Researcher: How can a nanobody cover a helical surface where oily side chains lie among charges of both signs? Burying the oily groups is generally favourable, but a charge stripped of water needs a partner. That is the problem on the flagellar secretion chaperone FliS from Bdellovibrionota.

The target sequence is: MAGPYGANQYKQTSIMTASKGQILLMLYEAAIRNVKKASLAIEKNDMVTKGTSIGKAHDILNELVNTLDFEVGGNIAQELERLYSFMIETLIKANIENSKDKLANIQHLLETLLEGWRGAVMQVNKSTAAK

The starting nanobody is: QVQLVESGGGLVQAGGSLRLSCAASGRDLGMYAFGWFRRAPGKEREFVATINWFDGRTFYTDSVKGRFTISRDHAKNTVSLQMNSLRPEDTAVYYCAARPLLTDLTSEESVKYWGQGTRVTVSA

Structure prediction before any mutation:
Amino acid sequence: MAGPYGANQYKQTSIMTASKGQILLMLYEAAIRNVKKASLAIEKNDMVTKGTSIGKAHDILNELVNTLDFEVGGNIAQELERLYSFMIETLIKANIENSKDKLANIQHLLETLLEGWRGAVMQVNKSTAAK
Amino acid sequence: QVQLVESGGGLVQAGGSLRLSCAASGRDLGMYAFGWFRRAPGKEREFVATINWFDGRTFYTDSVKGRFTISRDHAKNTVSLQMNSLRPEDTAVYYCAARPLLTDLTSEESVKYWGQGTRVTVSA
């Protein structure tokens, strides 16, 4: 029942190198930027910018799915995949419905996940520096 | 910040049914799984059931599988626990719990917000 491998352990194992951690942070930041841009575009009735920004966020979320390591991550990686899939589905709906509410939900999920990854990157950097 | 308010507890005969409800309020409920823990007299608080707010996936402790059903209602911001075929061993204070995603799903240490609890008594 209680798995020995937790979310913090998965994140730290996944980003053992500084460059891998930075790439992951950059992807999250870019996805958030594009979700915010899409929300503003809806507000301004700028459907071209909305479509482009949602498309970029969609591509980034698919890249995040491709980064998952299910052998290492087990149940944590499976839950993270479901979160990414939920965000992808919600992006598609937000595009069709012009829904700022759905975009705000995605933005908050990404921001929360990013905070966790920043913590893991900081821990990896401390371990490397202390050696 | 998430606030949780339970209702629906009471006294019921063995074999009976009871439905607990938990009203959730706060921002971004989709960042949490919601569930129920219980504390029987003289025992430690134990996991009962959980449901992910965003996709509705559920998990149950073995002793309640097939008898209890957890559900969520996005329109009412509620999580419910339908408890059927109740046994005296189900007597406990039941607590609604909000757990951040990507944490151990059965550990009370993973819970960030607790309700105040609602008492369920199952008489023989």
């Amino acid at each position: 029942m209680a798995g020995p491998y937790g979310a913090n352990q998965y994140k730290q194992t996944s980003i053992m190198t500084a460059s891998k951690g930075q790439i992951l942070l950059m992807l999250y930041e870019a996805a958030i930027r594009n979700v915010k841009k899409a929300s503003l575009a809806i507000e301004k009735n700028d459907m071209v910018t909305k479509g482009t920004s949602i498309g970029k966020a969609h591509d980034i979320l698919n890249e995040l799915v491709n980064t998952l390591d299910f052998e290492v991550g087990g149940n944590i990686a499976q839950e993270l995949e479901r979160l990414y899939s939920f965000m992808i589905e919600t992006l598609i709906k937000a595009n069709i419905e012009n829904s700022k509410d759905k975009l705000a939900n995605i933005q908050h999920l990404l921001e929360t996940l990013l905070e966790g990854w920043r913590g893991a990157v900081m821990q990896v950097n401390k371990s490397t520096a202390a050696k | 910040q998430v606030q949780l308010v339970e209702s629906g507890g009471g006294l019921v005969q063995a074999g009976g049914s009871l439905r607990l409800s938990c009203a959730a309020s706060g921002r971004d409920l989709g960042m949490y799984a919601f569930g129920w823990f219980r504390r029987a007299p003289g025992k430690e608080r134990e996991f009962v059931a959980t449901i992910n707010w965003f996709d509705g996936r559920t998990f149950y402790t073995d002793s309640v599988k097939g008898r209890f059903t957890i559900s969520r209602d996005h329109a009412k911001n509620t999580v419910s626990l339908q408890m059927n075929s109740l046994r005296p061993e189900d007597t406990a204070v039941y607590y609604c719990a909000a757990r951040p995603l990507l944490t151990d799903l059965t550990s009370e240490e993973s819970v960030k917000y607790w309700g105040q609890g609602t008492r369920v008594t199952v008489s023989a």

Modeller: The structures and binding outcomes here are all computed, and none is measured. Numbering runs sequentially along each chain, not by an antibody scheme. The starting design has no reliable placement on FliS.

Researcher: What happens with binder Arg57 to Trp in CDR2 and Leu102 to Lys in CDR3?

Modeller: Predicted binding is weaker, so the start stays. Neither design docks convincingly, and contacts cannot explain the difference.

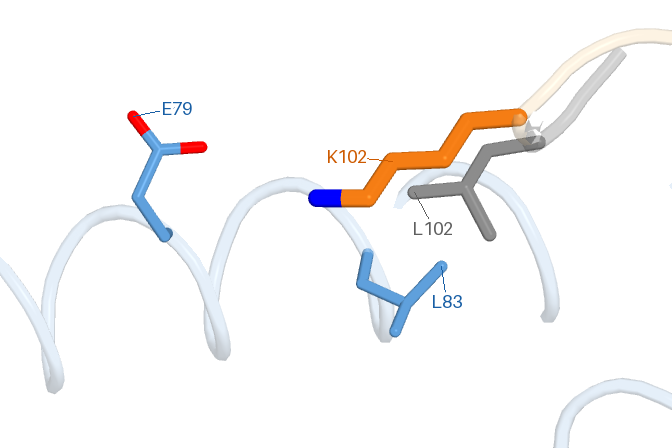
Binder Leu102 to Lys near target Glu79 and Leu83, with the old binder laid onto the new pose, the old side chain gray, the new orange and target residues blue. Each close-up shows one of several predicted models, with close polar atoms joined by dashes; the text counts only contacts that most of the models share.

Researcher: And Gly30 to Pro in the binder's CDR1, with Leu102 to Phe and Thr106 to Arg in CDR3?

Modeller: Computed binding goes down against the start. The placement is still uncertain, and no edit can be singled out.

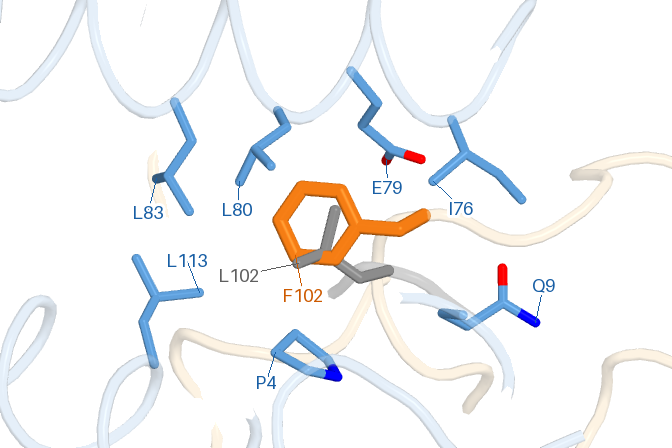
Binder Leu102 to Phe, with target residues including Ile76, Glu79, Leu80 and Leu83.

Researcher: What about binder Asp28 to Asn in CDR1, Leu102 to Trp and Thr106 to Phe?

Modeller: This variant is less likely to bind than the start, by the model. It adds aromatic bulk to CDR3, but there is no dependable structure to say whether that matters.

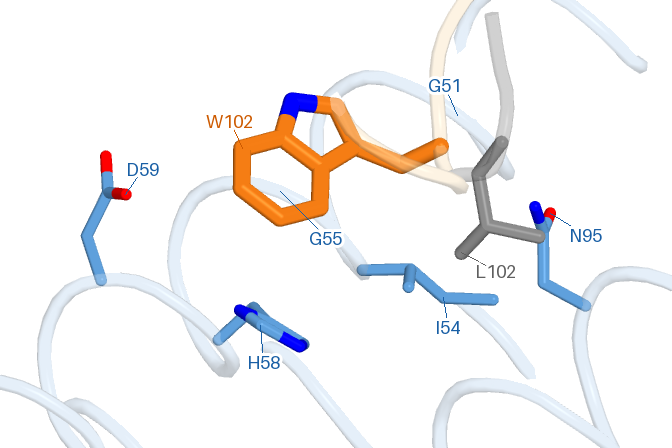
Binder Leu102 to Trp near target Ile54, His58 and Asp59, with the old binder laid onto the new pose.

Researcher: And binder Asp28 to Ser alone?

Modeller: Predicted affinity falls, leaving the start as the best design so far. The carboxylate may be useful, though neither pose is firm enough to identify a partner.

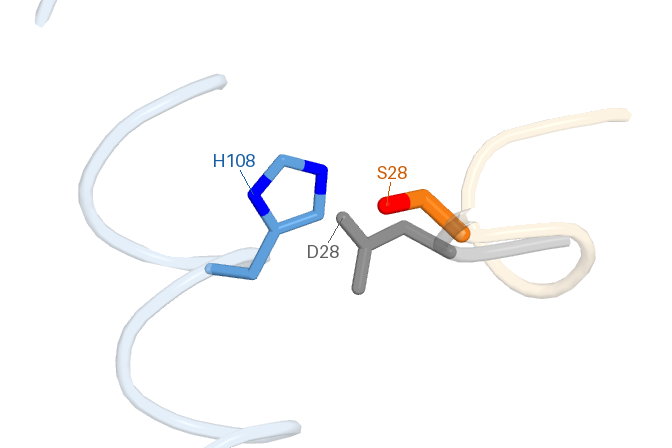
Binder Asp28 to Ser, with target His108.

Researcher: What does binder Arg57 to Tyr do?

Modeller: Computed binding goes up, and this becomes the best design so far. The nanobody now has a credible pose, with Tyr57 resting against target Arg82. Arginine at 57 would put two positive charges together, so a neutral side chain plausibly relieves repulsion.

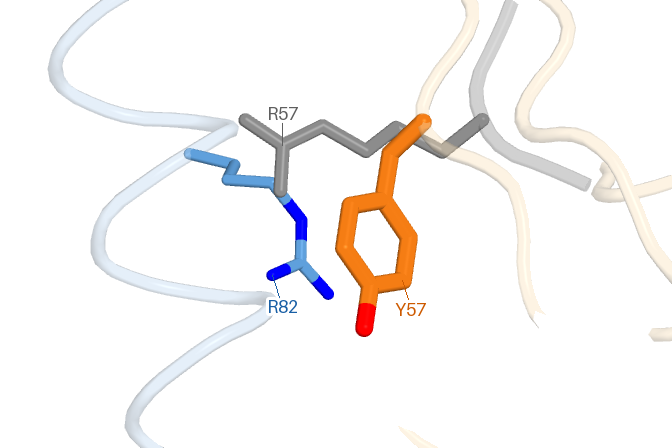
Binder Arg57 to Tyr, with target Arg82.

Researcher: With Tyr57 carried forward, what about binder Met31 to Asn in CDR1?

Modeller: Predicted binding is weaker, so methionine stays. It lies against target Leu109 and Thr112, whereas the variant has no clear placement. Shorter, polar asparagine probably covers that largely nonpolar patch poorly.

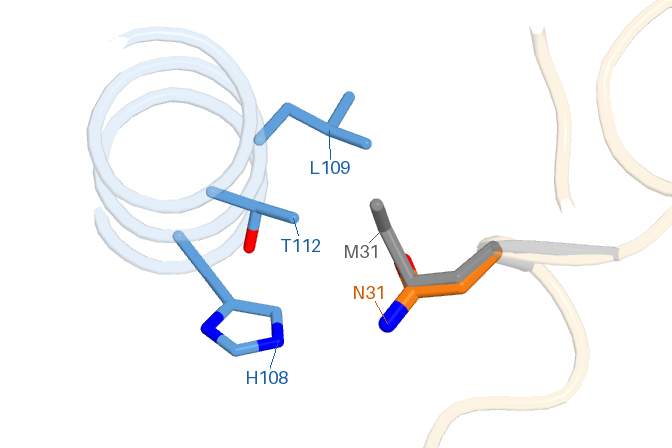
Binder Met31 to Asn, laid onto the earlier pose near target His108, Leu109 and Thr112.

Researcher: And binder Leu102 to Phe with Leu105 to Ser?

Modeller: Predicted affinity falls sharply, and the pose becomes unreliable. Before the edits, Leu102 nestles among target Ile76, Glu79, Leu80 and Leu83, its backbone hydrogen-bonded to Glu79, while Leu105 meets target Asn75. A rigid ring may fit badly at 102, but this step cannot separate the edits.

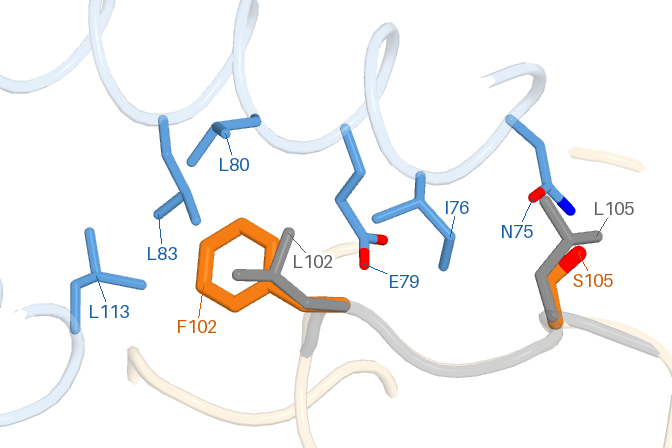
Binder Leu102 to Phe and Leu105 to Ser, laid onto the earlier pose near target Asn75, Ile76, Glu79, Leu80 and Leu83.

Researcher: How about binder Asp55 to Tyr in CDR2 and Leu101 to Lys in CDR3?

Modeller: The model makes this far less likely to bind, with no trustworthy pose. Asp55 forms a salt bridge with target Arg82, and Leu101 leans on target Glu79 and Leu83. Losing the charge pair or putting a charge beside Leu83 could each be costly.

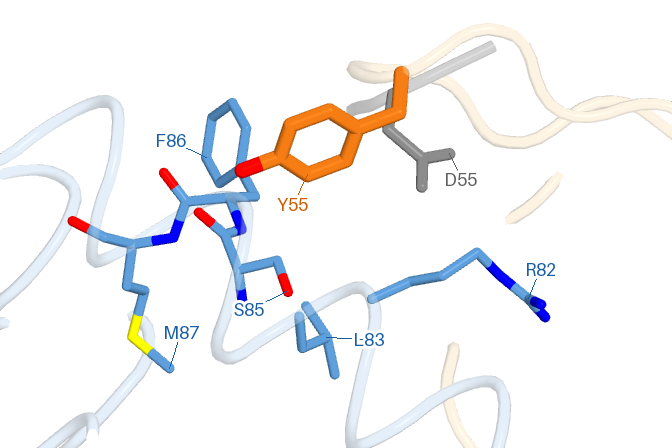
Binder Asp55 to Tyr, laid onto the earlier pose near target Arg82, Leu83 and Phe86.

Researcher: And binder Asn52 to Lys in CDR2?

Modeller: Computed binding goes down steeply, and the docking turns uncertain. Asn52 only grazes target Glu79 and Arg82. Lysine could in principle pair with the glutamate, but it may instead crowd the interface and repel the arginine.

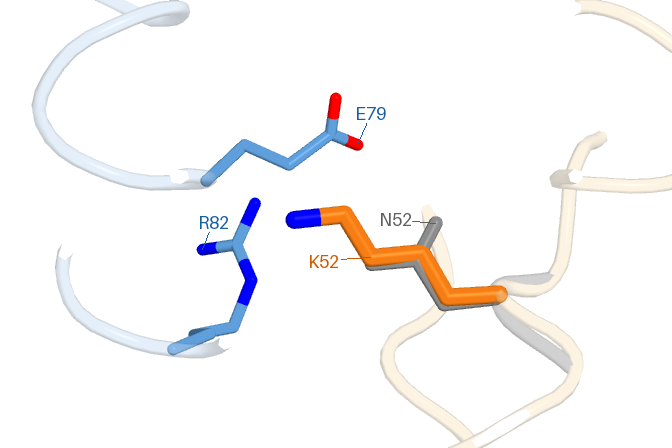
Binder Asn52 to Lys, laid onto the earlier pose near target Glu79 and Arg82.

Researcher: What about binder Leu105 to Ser by itself?

Modeller: Predicted affinity is about level, and the edit is not kept. Serine gives up the contact with target Asn75, while binder Leu101 picks up target Tyr5. Leu105 therefore looks dispensable, which points to Phe102 as the likelier cause of the large drop when the two edits are paired.

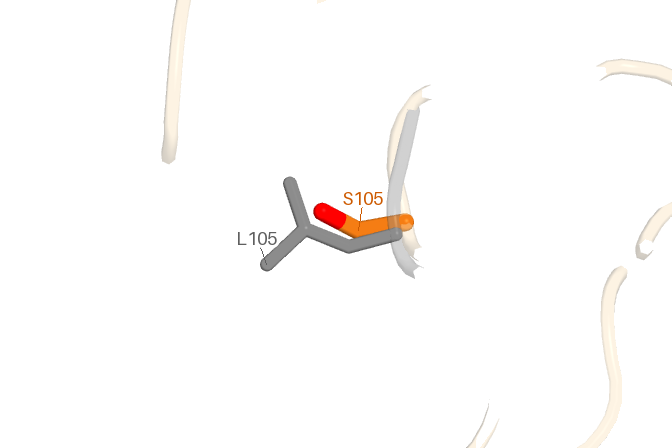
Binder Leu105 to Ser, with the old binder laid onto the new pose and no target residue close enough to draw.

Researcher: And binder Asp28 to Leu, with Arg99 to Lys and Leu105 to Ile in CDR3?

Modeller: Predicted binding is much weaker, with no settled placement. Asp28 touches and hydrogen-bonds to target His108, Arg99 forms a salt bridge with target Glu79, and Leu105 meets target Asn75. Leucine's side chain cannot hydrogen-bond, and lysine keeps arginine's charge without its geometry. Both are plausible costs, but neither is isolated.

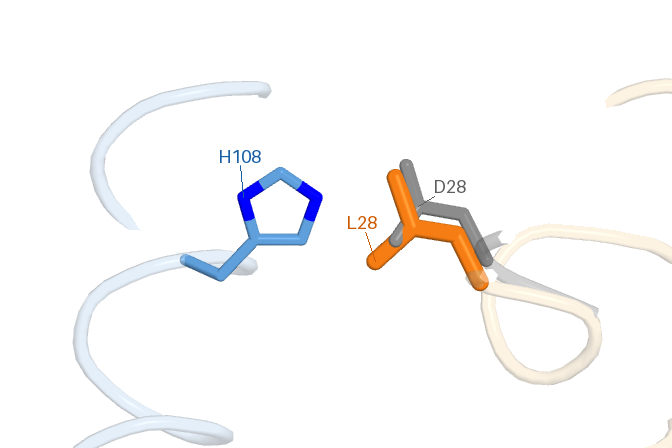
Binder Asp28 to Leu, laid onto the earlier pose near target His108.

Researcher: What follows from binder Tyr57 to Phe, plus Asp104 to Ser and Leu105 to Ser in CDR3?

Modeller: Computed binding hardly moves, so the Tyr57 design stays. Phe57 still lies against target Arg82, suggesting the hydroxyl is unnecessary. Position 104 brushes target Ile76 either way, with serine also grazing target Ala2, and Ser105 again has no lasting contact.

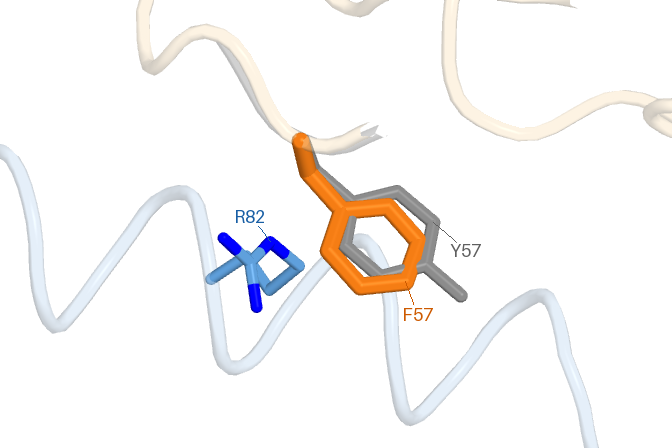
Binder Tyr57 to Phe near target Arg82, with the old binder laid onto the new pose.

Researcher: And binder Asn52 to Asp, Leu102 to Ile and Leu105 to Val?

Modeller: Predicted affinity falls, and none is kept. Asp52 gains a salt bridge with target Arg82 but sits near the like charge of target Glu79. Ile102 retains leucine's contacts except target Leu83, and Val105 only skims target Asn75 and Glu79. Repulsion or looser packing may outweigh the new bridge.

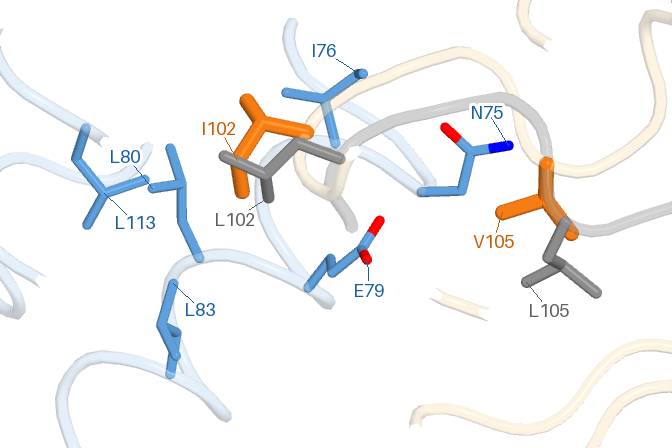
Binder Leu102 to Ile and Leu105 to Val, with target residues including Asn75, Ile76, Glu79 and Leu83.

Researcher: What about binder Phe54 to Arg and Tyr57 to Gln, both in CDR2?

Modeller: Predicted binding is stronger, making this the best design so far. Phe54 covers target Arg82, Leu83 and Phe86, whereas Arg54 keeps only Phe86. Gln57, like tyrosine, rests on target Arg82.

The pose also shifts. Binder Thr103 gains a backbone hydrogen bond to target Asn75, while Leu101 leaves target Glu79 and Leu102 leaves target Leu83. These mixed changes do not clearly explain the gain.

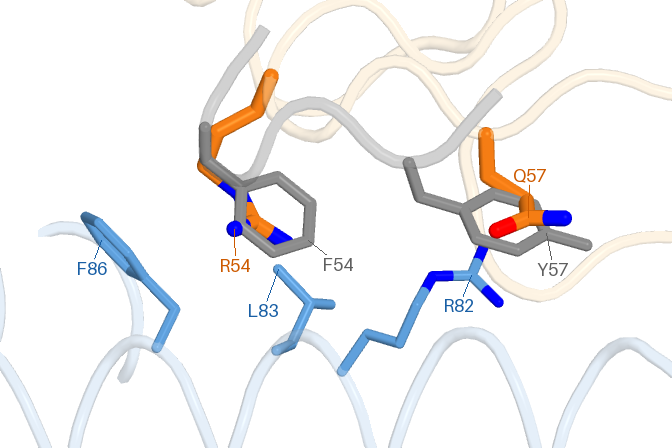
Binder Phe54 to Arg and Tyr57 to Gln, with target Arg82, Leu83 and Phe86.

Researcher: From there, what about binder Gly30 to Gln, Asn52 to Ala and Arg54 to Phe?

Modeller: Predicted affinity rises, and all three edits are kept. Where Gly30 has no stable contact, Gln30 hydrogen-bonds to target Asn105 and lies against target Leu109. Ala52, like asparagine, just grazes target Arg82, and Phe54 again spans target Arg82, Leu83 and Phe86. Binder Leu101 regains target Glu79, while the Thr103 hydrogen bond disappears. Broader coverage may explain the rise, but no edit earns the credit alone.

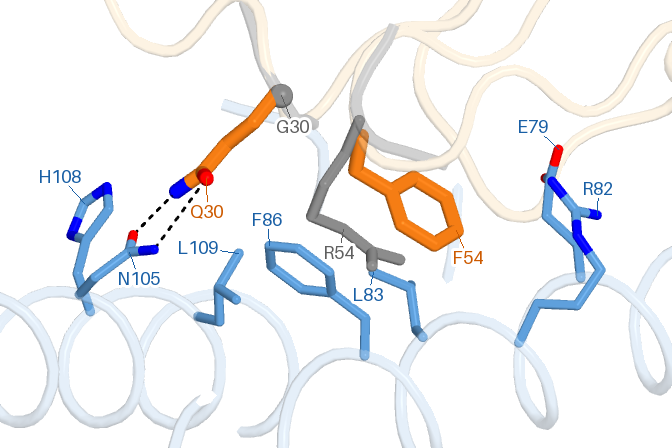
Binder Arg54 to Phe and Gly30 to Gln near target Arg82, Leu83, Phe86, Asn105 and Leu109, with the old binder laid onto the new pose.

Researcher: Which design ranks highest overall?

Modeller: That one, which differs from the start by Gly30 to Gln, Asn52 to Ala and Arg57 to Gln. Its predicted binding is far stronger than the start's, though confidence in the interface is only moderate.

Its sequence is: QVQLVESGGGLVQAGGSLRLSCAASGRDLQMYAFGWFRRAPGKEREFVATIAWFDGQTFYTDSVKGRFTISRDHAKNTVSLQMNSLRPEDTAVYYCAARPLLTDLTSEESVKYWGQGTRVTVSA

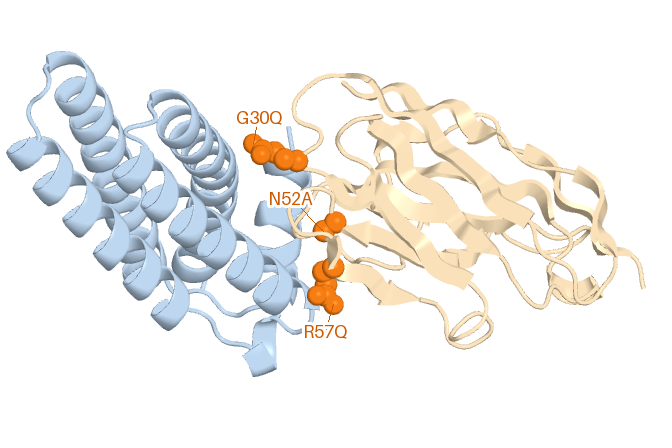
The whole final complex, with the target pale blue, the binder pale orange and side chains that differ from the start as orange spheres.

Researcher: So what does this target want from a binder?

Modeller: The predictions favor a nonpolar centre with matched polar partners around it. Binder Leu101 and Leu102 cover target Ile76, Glu79, Leu80 and Leu83, and the Phe54 ring extends that cover to target Arg82 and Phe86. Binder Asp55 pairs with target Arg82, and binder Arg99 with target Glu79. In CDR1, Asp28 and Gln30 hydrogen-bond to target His108 and Asn105 respectively, while nonpolar Met31 rests on target Thr112.

They also favor a neutral side chain at binder position 57 and a small, uncharged one at 52, while 105 appears more forgiving. They argue against positive charge at 52 or 57, serine at 28 and asparagine at 31. With less certainty, because those edits come in groups, they also argue against replacing Leu102 or disturbing either salt bridge.